Nanobody design against bacterial CutA

A glutamate on a loop of CutA, the bacterial divalent-cation tolerance protein, sits between a tyrosine and a leucine, offering a binder both a negative charge and backbone groups for hydrogen bonding. The structures here are computed, not measured, so every effect on binding is a prediction.

Target: MNDPLLVLTTYPDQEGAERLAAELVRARLAACVNVLPAVRSFYLWEGRENSGTEHQLFIKTRDALYPQVESAILDAHPYELPEIIATTISRGLPGYLNWIESSTS

Starting nanobody: QVQLVESGGGLVQPGGSLRLSCAASGFIFSESVLSWVRQAPGEGFEWVSSIKSDGQVIDGDSAKGRFTTSRDDAKNTLYLQMSNLQPEDTGVYYCATLKGGFPLLAFASWGQGTQVTVSS

Predicted complex (target, then binder):
Amino acid sequence: MNDPLLVLTTYPDQEGAERLAAELVRARLAACVNVLPAVRSFYLWEGRENSGTEHQLFIKTRDALYPQVESAILDAHPYELPEIIATTISRGLPGYLNWIESSTS
Amino acid sequence: QVQLVESGGGLVQPGGSLRLSCAASGFIFSESVLSWVRQAPGEGFEWVSSIKSDGQVIDGDSAKGRFTTSRDDAKNTLYLQMSNLQPEDTGVYYCATLKGGFPLLAFASWGQGTQVTVSS
């Protein structure tokens, strides 16, 4: 029913990513948010090799809170269509999964 | 079709100021999020700032305290007021609609850019 959920999103700079992470935890929309070190992306742009840097966030929350998590990300995000995807945490250490539930509202 | 045309770049001394403009057409400007992105020589793209349709500005680390982003929906124009420019700010500045996030450019529309050069 309130399945633990892992939500993934990115943010284009470190301070913004950390602010979003802190806001999610403060609002009890997430039990924990990991902000990863910068990820370098490599791709072709107009036929030429190019690169960019973004920060990955792993958001540990509950399925029931996904709409509020999505809304909070959209409010803080500089992109019109940010990457926001989610997967159910199908297995985990029971005490940790219980902590996700008790730490979110 | 989407068109974005940047202007206002140039050569300035360290500590100087520039105002960049971006004329937009081919989409509903007033309902769109607009962004500034830059690329220094030999480096990847760096997000500078975005402004949402409601006027909320979100600044990247490089812009805080020095750059001001604004929009004029009546003129379909995005602005970047840059102050206290340093050599590290040298690069091509692009106006963009950043549709997707990862990678930064995957779902973006861009202009051709305007060159900003900061040197003594």
């Amino acid at each position: 029913m309130n399945d633990p959920l892992l939500v993934l999103t990115t943010y284009p700079d470190q301070e913004g990513a950390e602010r979003l992470a802190a806001e999610l935890v403060r609002a009890r929309l997430a039990a924990c948010v990991n902000v990863l070190p910068a990820v370098r992306s490599f791709y072709l742009w107009e036929g030429r090799e190019n690169s960019g840097t973004e920060h990955q966030l792993f958001i540990k929350t509950r399925d029931a809170l996904y709409p509020q998590v999505e809304s909070a990300i959209l409010d803080a995000h500089p992109y019109e269509l940010p990457e926001i995807i989610a997967t159910t945490i199908s297995r985990g250490l029971p005490g940790y999964l219980n902590w996700i539930e008790s730490s979110t509202s | 079709q989407v068109q974005l045309v940047e202007s206002g770049g140039g050569l300035v001394q360290p500590g100087g100021s520039l105002r960049l403009s971006c004329a937009a057409s081919g989409f509903i400007f007033s309902e769109s999020v607009l962004s500034w992105v830059r690329q220094a020589p030999g480096e990847g793209f760096e997000w500078v700032s975005s402004i949402k349709s409601d006027g909320q500005v979100i600044d990247g680390d490089s812009a805080k305290g020095r750059f001001t982003t604004s929009r004029d929906d009546a003129k379909n124009t995005l602005y970047l007021q840059m102050s206290n420019l340093q050599p590290e700010d040298t690069g091509v500045y692009y106006c963009a609609t950043l549709k997707g996030g990862f990678p930064l450019l995957a779902f973006a529309s861009w202009g051709q850019g305007t060159q900003v050069t900061v040197s003594s």

Numbering is sequential along each chain. The glutamate is target E80, which the starting binder meets with CDR1 and CDR3, while its framework lies against target W45. Each step changes the parent sequence, meaning the best binder so far.

Step 1. With S32->T/I58->L introduced, predicted affinity holds about steady. In CDR1, T32 only grazes target E80, as serine does. In CDR2, L58 rests on target H77 and P78 like isoleucine, so either branched hydrocarbon seems to serve. The parent sequence stays.

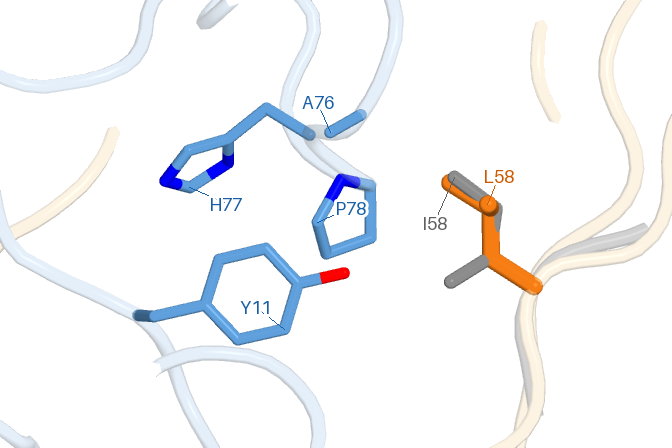
I58->L near target H77 and P78, with the old side chain gray, the new one orange and target residues blue. Here and below, any dashes link polar atoms that lie close in one sampled model; the discussion ignores those that don't recur across predictions.

Step 2. In the models, L98->A/G100->S appears to compromise binding severely. In the parent's CDR3, L98 lies against target Y79 and pairs backbones with E80, while G100 skims Y79 and L81. The variant has no reliable placement, so lost leucine bulk and lost glycine flexibility are both only possible causes. Neither is kept.

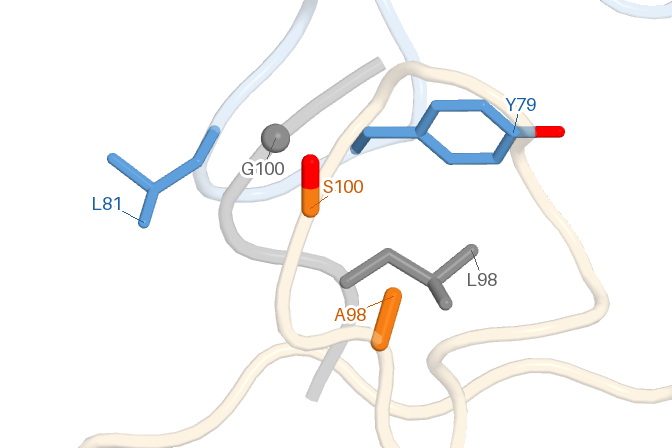
L98->A/G100->S beside target Y79 and L81.

Step 3. For S32->H, the predicted consequence is a gain in binding. Serine hardly reaches target E80, whereas histidine presses against it and forms a hydrogen bond. A longer side chain that can donate to a carboxylate plausibly explains the gain. H32 joins the parent sequence.

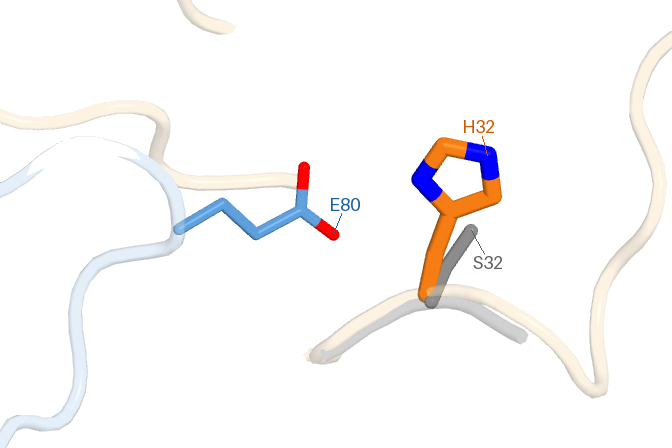
S32->H next to target E80.

Step 4. Modeled binding by the K99->Y/P103->G variant surpasses that of the parent. In CDR3, K99 gives up a salt bridge to target E80 and backbone bonds to E80 and L81, and tyrosine lies against both residues instead. G103 loses proline's contact with target Y43. Binder V33 gains contact with target Y79, and binder T97 with E80. Aromatic packing or a freer loop could be responsible, and both changes carry forward.

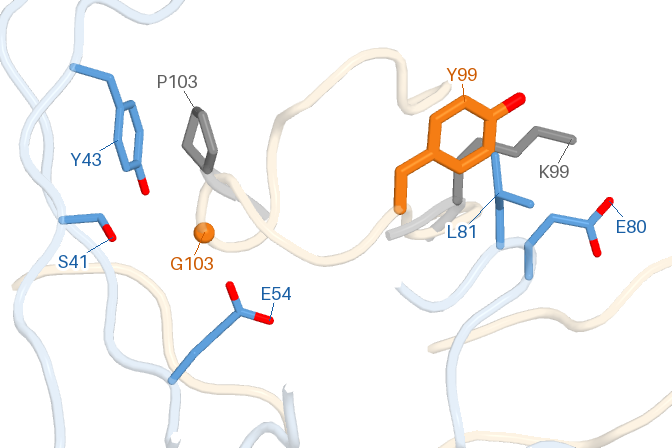
K99->Y/P103->G with target Y43, E80 and L81.

Step 5. With V33->T/L34->M in CDR1, computed affinity is essentially unchanged. Threonine, close to valine in shape, keeps the contacts with target Y79 and E80, including the backbone hydrogen bond to E80. Neither residue at 34 touches the target consistently. The parent stays.

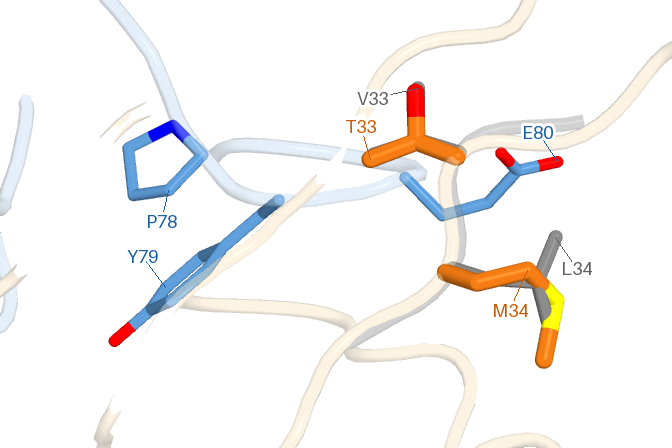
V33->T/L34->M near target P78, Y79 and E80.

Step 6. A106->G is predicted to weaken binding. Neither residue holds a lasting target contact from this CDR3 position. Binder V33 and T97 nevertheless lose their packing on target Y79 and E80, so the methyl group may support the loop's shape indirectly. Alanine stays.

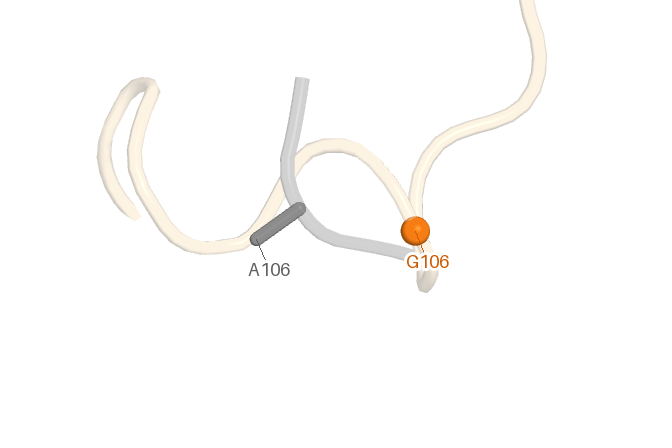
A106->G, with the old binder overlaid on the new pose and no target residue near enough to draw.

Step 7. The expected result of V33->E/S50->A is a loss of affinity. E33 retains the backbone bond to target E80 but no longer nestles against Y79 and E80, and it brings an acid near an acid. In CDR2, A50 still touches target P78 but lacks the hydroxyl that bonds to its backbone. Either could hurt, and both are dropped.

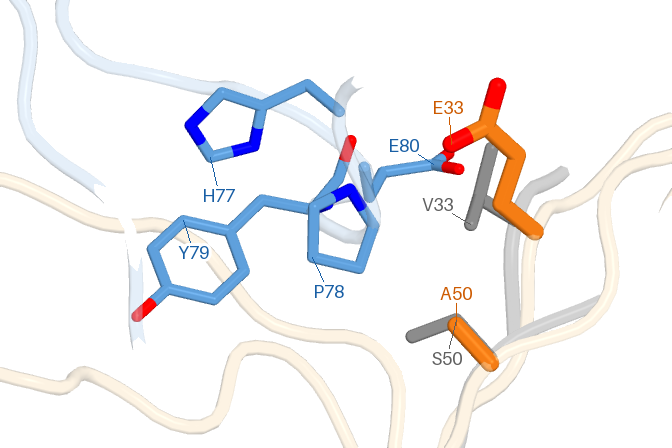
V33->E/S50->A with target P78, Y79 and E80.

Step 8. Predicted binding by the S35->F variant trails far behind the parent's. This CDR1 serine hydrogen-bonds to the backbone of target P78, and with phenylalanine no dependable complex emerges. The ring cannot make that bond and is probably too large for the space. Serine stays.

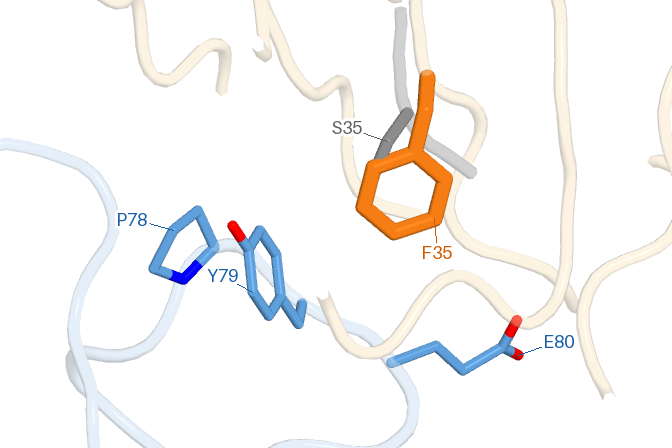
S35->F beside target P78, Y79 and E80.

Step 9. With Q56->R/L98->V introduced, modeled affinity falls. Binder Q56 in CDR2 scarcely meets target D75, while arginine adds a salt bridge and a bond to its backbone. The shorter V98 keeps a backbone bond to target E80 but loses Y79 packing and the pairing with L81. Binder V33 and T97 also lose contacts here. Damage at this loop may outweigh the new ion pair, and neither change is kept.

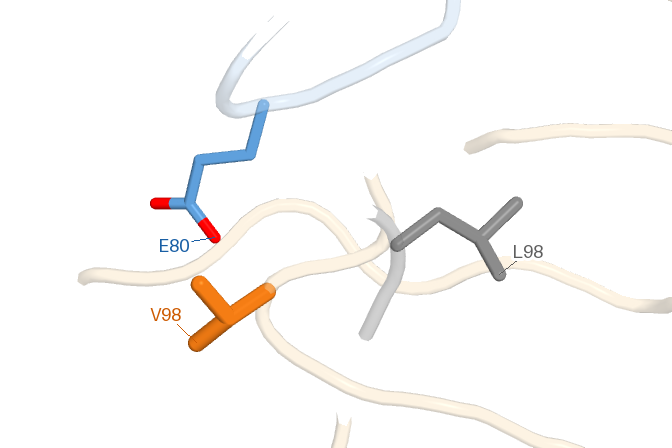
L98->V near target E80, with the old binder overlaid on the new pose.

Step 10. K52->Y/L105->R appears to compromise binding badly, with no trustworthy pose predicted. In the parent, CDR2's K52 donates hydrogen bonds to the backbone of target L74 and D75 at a helix end, and CDR3's L105 lies against target Y43 and W45. Removing that amine or putting charge on the aromatic patch could each be costly. The parent stays.

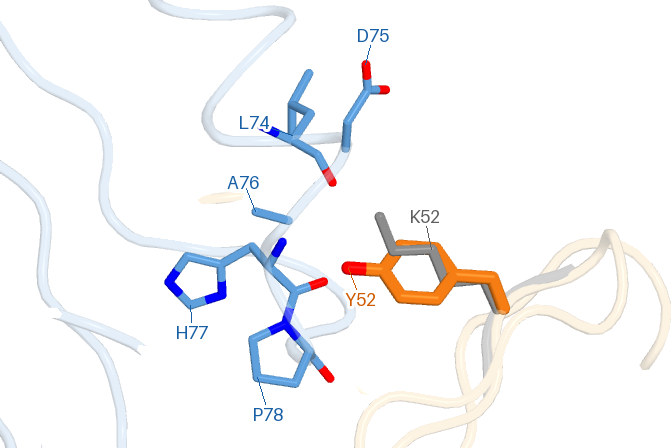
K52->Y near target L74 and D75, with the variant overlaid on the earlier design's pose.

Step 11. For V33->T/A108->G, the prediction is a gain in binding. T33 reproduces valine's contacts with target Y79 and E80, and CDR3 position 108 has no consistent target contact either way. Target Y43 trades binder L105 for binder F45. These contacts do not readily explain the gain. The neutral result of step 5 hints at a role for G108, but neither change is tested alone. Both carry forward.

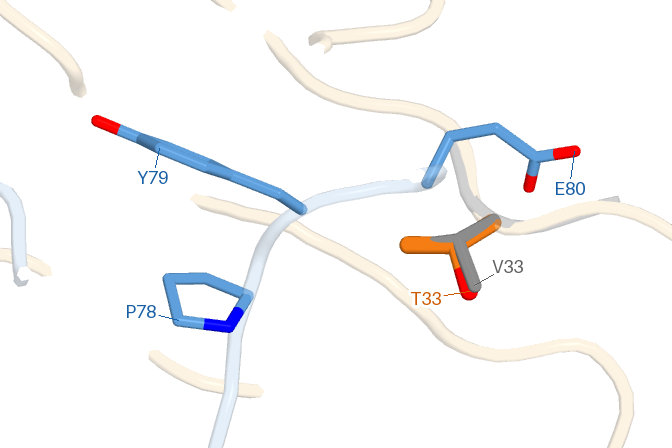
V33->T near target P78, Y79 and E80.

Step 12. Computed binding by the G100->Y variant falls far short of the parent's. In this parent, G100 pairs its backbone with target L81, whereas tyrosine only brushes that residue. Binder T33 and T97 lose their packing on target Y79 and E80. The close backbone approach likely depends on glycine's small size or flexibility, and glycine stays.

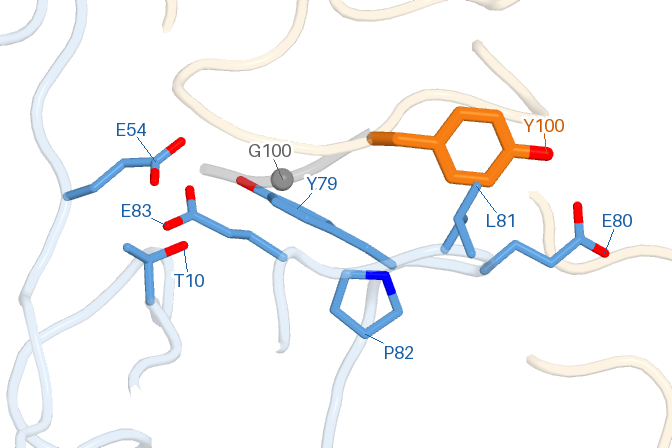
G100->Y among target Y79, E80 and L81.

Step 13. With S35->Y/A106->W introduced, predicted affinity drops sharply. Y35 swaps serine's bond to the target P78 backbone for one to the E80 backbone, and touches Y79. W106 just grazes target Y43, where alanine grazes L44 and W45. The binder shifts, and its Q39 loses a hydrogen bond to target N50. Crowding at 35 would fit step 8, though tryptophan may contribute. Both are dropped.

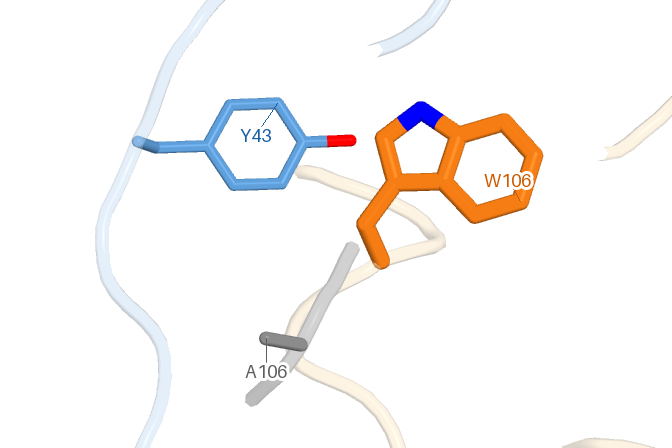
A106->W near target Y43, with the old binder overlaid on the new pose.

Step 14. In the models, L98->F/Y99->W appears to weaken binding greatly. F98 retains a backbone bond to target E80, while W99 takes over the Y79 contact and the pairing with E80 and L81. Binder T33 loses its Y79 contact and E80 bond. The larger rings seem to shift CDR3 along the target loop at CDR1's expense. The parent stays.

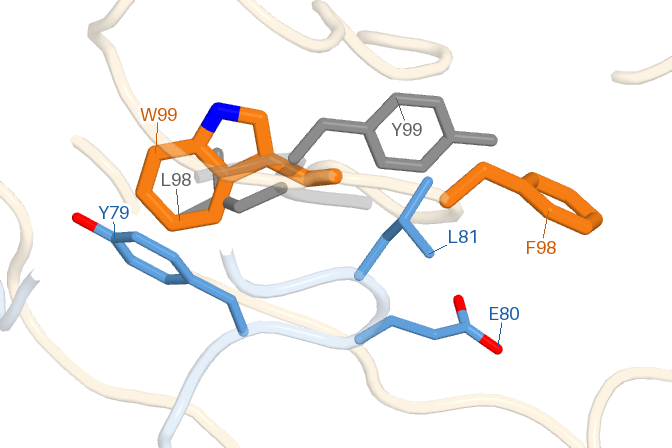
L98->F/Y99->W beside target Y79, E80 and L81.

Step 15. The expected consequence of Y99->F/G100->Q is a large loss of affinity. F99 moves from packing on target L81 to packing on Y79, and pairs backbones with E80 and L81. Q100 touches L81 but lacks glycine's backbone bond. Given step 12, replacing glycine may suffice to explain this, leaving the tyrosine hydroxyl's value unknown. Neither is kept.

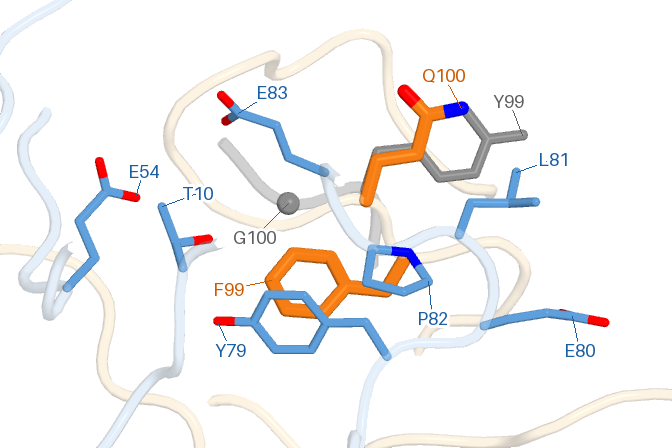
Y99->F/G100->Q with target Y79, E80 and L81.

Step 16. Modeled binding by the I58->V/Y99->R variant trails the parent's by a wide margin. The smaller V58 keeps target P78 but loses H77. R99 forms a salt bridge with target E80 and backbone bonds with E80 and L81, much as the original lysine does, but gives up tyrosine's packing on L81. Binder G101 also loses its bond to target T10. The added charge apparently cannot offset these losses, and the parent stays.

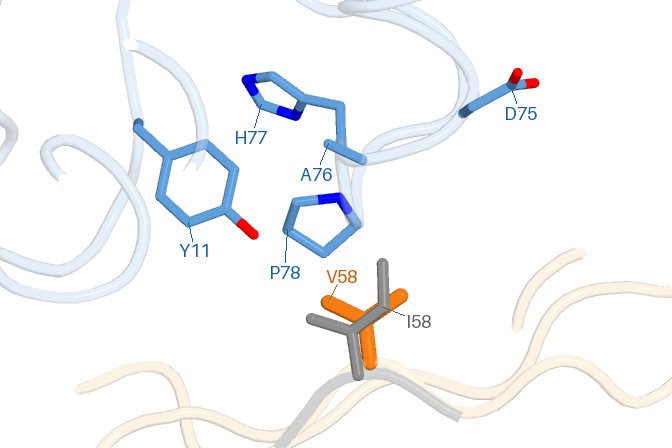
I58->V near target H77 and P78.

Step 17. With G101->N in CDR3, predicted affinity falls steeply. Glycine bonds through its backbone to target T10, while asparagine instead touches Y79 and hydrogen-bonds to E83. Binder S50 loses its bond to target P78, and binder I58 its packing there. The new side chain may pry the surfaces apart, and glycine stays.

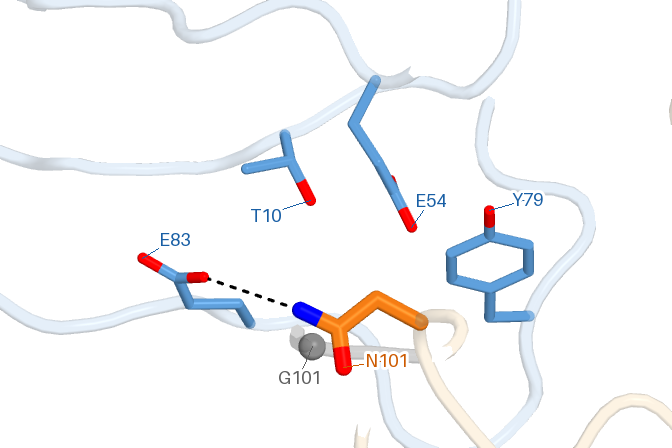
G101->N with target T10, Y79 and E83, the old binder overlaid on the new pose.

Step 18. T97->E/G100->L is predicted to compromise binding heavily. At the base of CDR3, E97 still touches target E80 but now sets like charges together. L100 contacts target W45 and L81 without glycine's backbone bond. The binder shifts, and its H32 loses hold of E80. Repulsion and crowding are both plausible causes, and both changes are dropped.

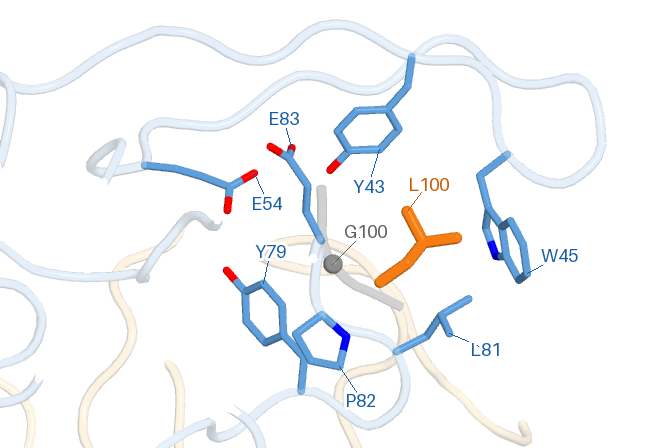
G100->L among target W45, Y79 and L81.

Step 19. For Y99->D/G100->H, the computed outcome is a large loss of binding. D99 trades tyrosine's packing on target L81 for a backbone bond, while H100 makes the opposite trade. Binder H32 loses its hydrogen bond to target E80. An acid near E80 and a ring in glycine's place may both interfere. The parent stays.

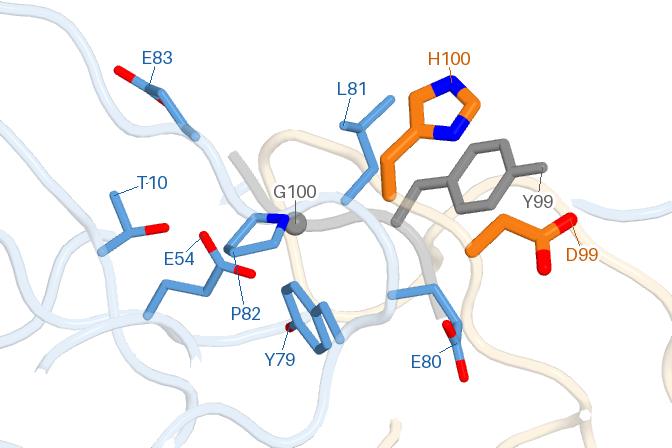
Y99->D/G100->H beside target Y79, E80 and L81.

The best design is the parent sequence from step 11, carrying S32->H/V33->T/K99->Y/P103->G/A108->G. Its modeled interface is confident, and its predicted binding is far better than the starting design's.

Final nanobody: QVQLVESGGGLVQPGGSLRLSCAASGFIFSEHTLSWVRQAPGEGFEWVSSIKSDGQVIDGDSAKGRFTTSRDDAKNTLYLQMSNLQPEDTGVYYCATLYGGFGLLAFGSWGQGTQVTVSS

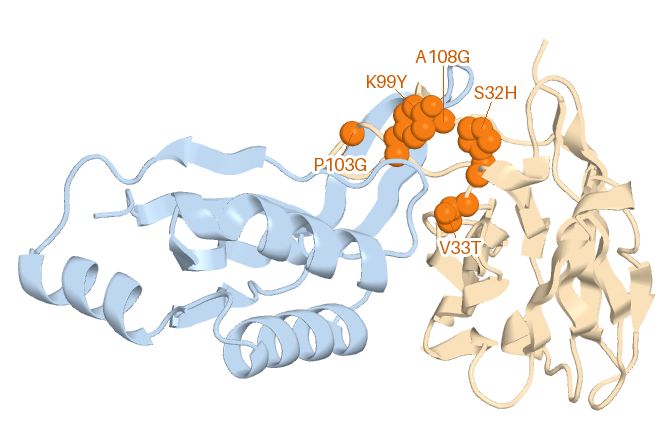
The whole final complex, with the target pale blue, the binder pale orange and side chains that differ from the start as orange spheres.

The predictions favor a close fit along the target loop from P78 to L81. On the binder, that means histidine at 32 to bond with target E80, compact threonine or valine at 33, and small hydroxyl-bearing serines at 35 and 50 for the P78 backbone. In CDR3, they favor leucine at 98 against target Y79, tyrosine at 99 against L81, glycines at 100 and 101 for backbone bonds to L81 and T10, and alanine over glycine at 106. The preferences at 50, 98 and 99 rest on paired changes and are less certain.

Around this core, the modeled binder uses K52 for the backbone of target L74 and D75, and isoleucine or leucine at 58 for H77 and P78. Binder aromatics F45, Y94 and W110 cover target W45, while binder W47 meets P12 and P78 and binder F102 meets T10 and V39. These aromatics are never varied, so their importance is inferred from contacts alone.

The predictions argue against rings at binder position 35, side chains at 100 or 101 and, more tentatively, acids near target E80. They also disfavor gaining a salt bridge at the cost of snug packing and backbone pairing along that loop.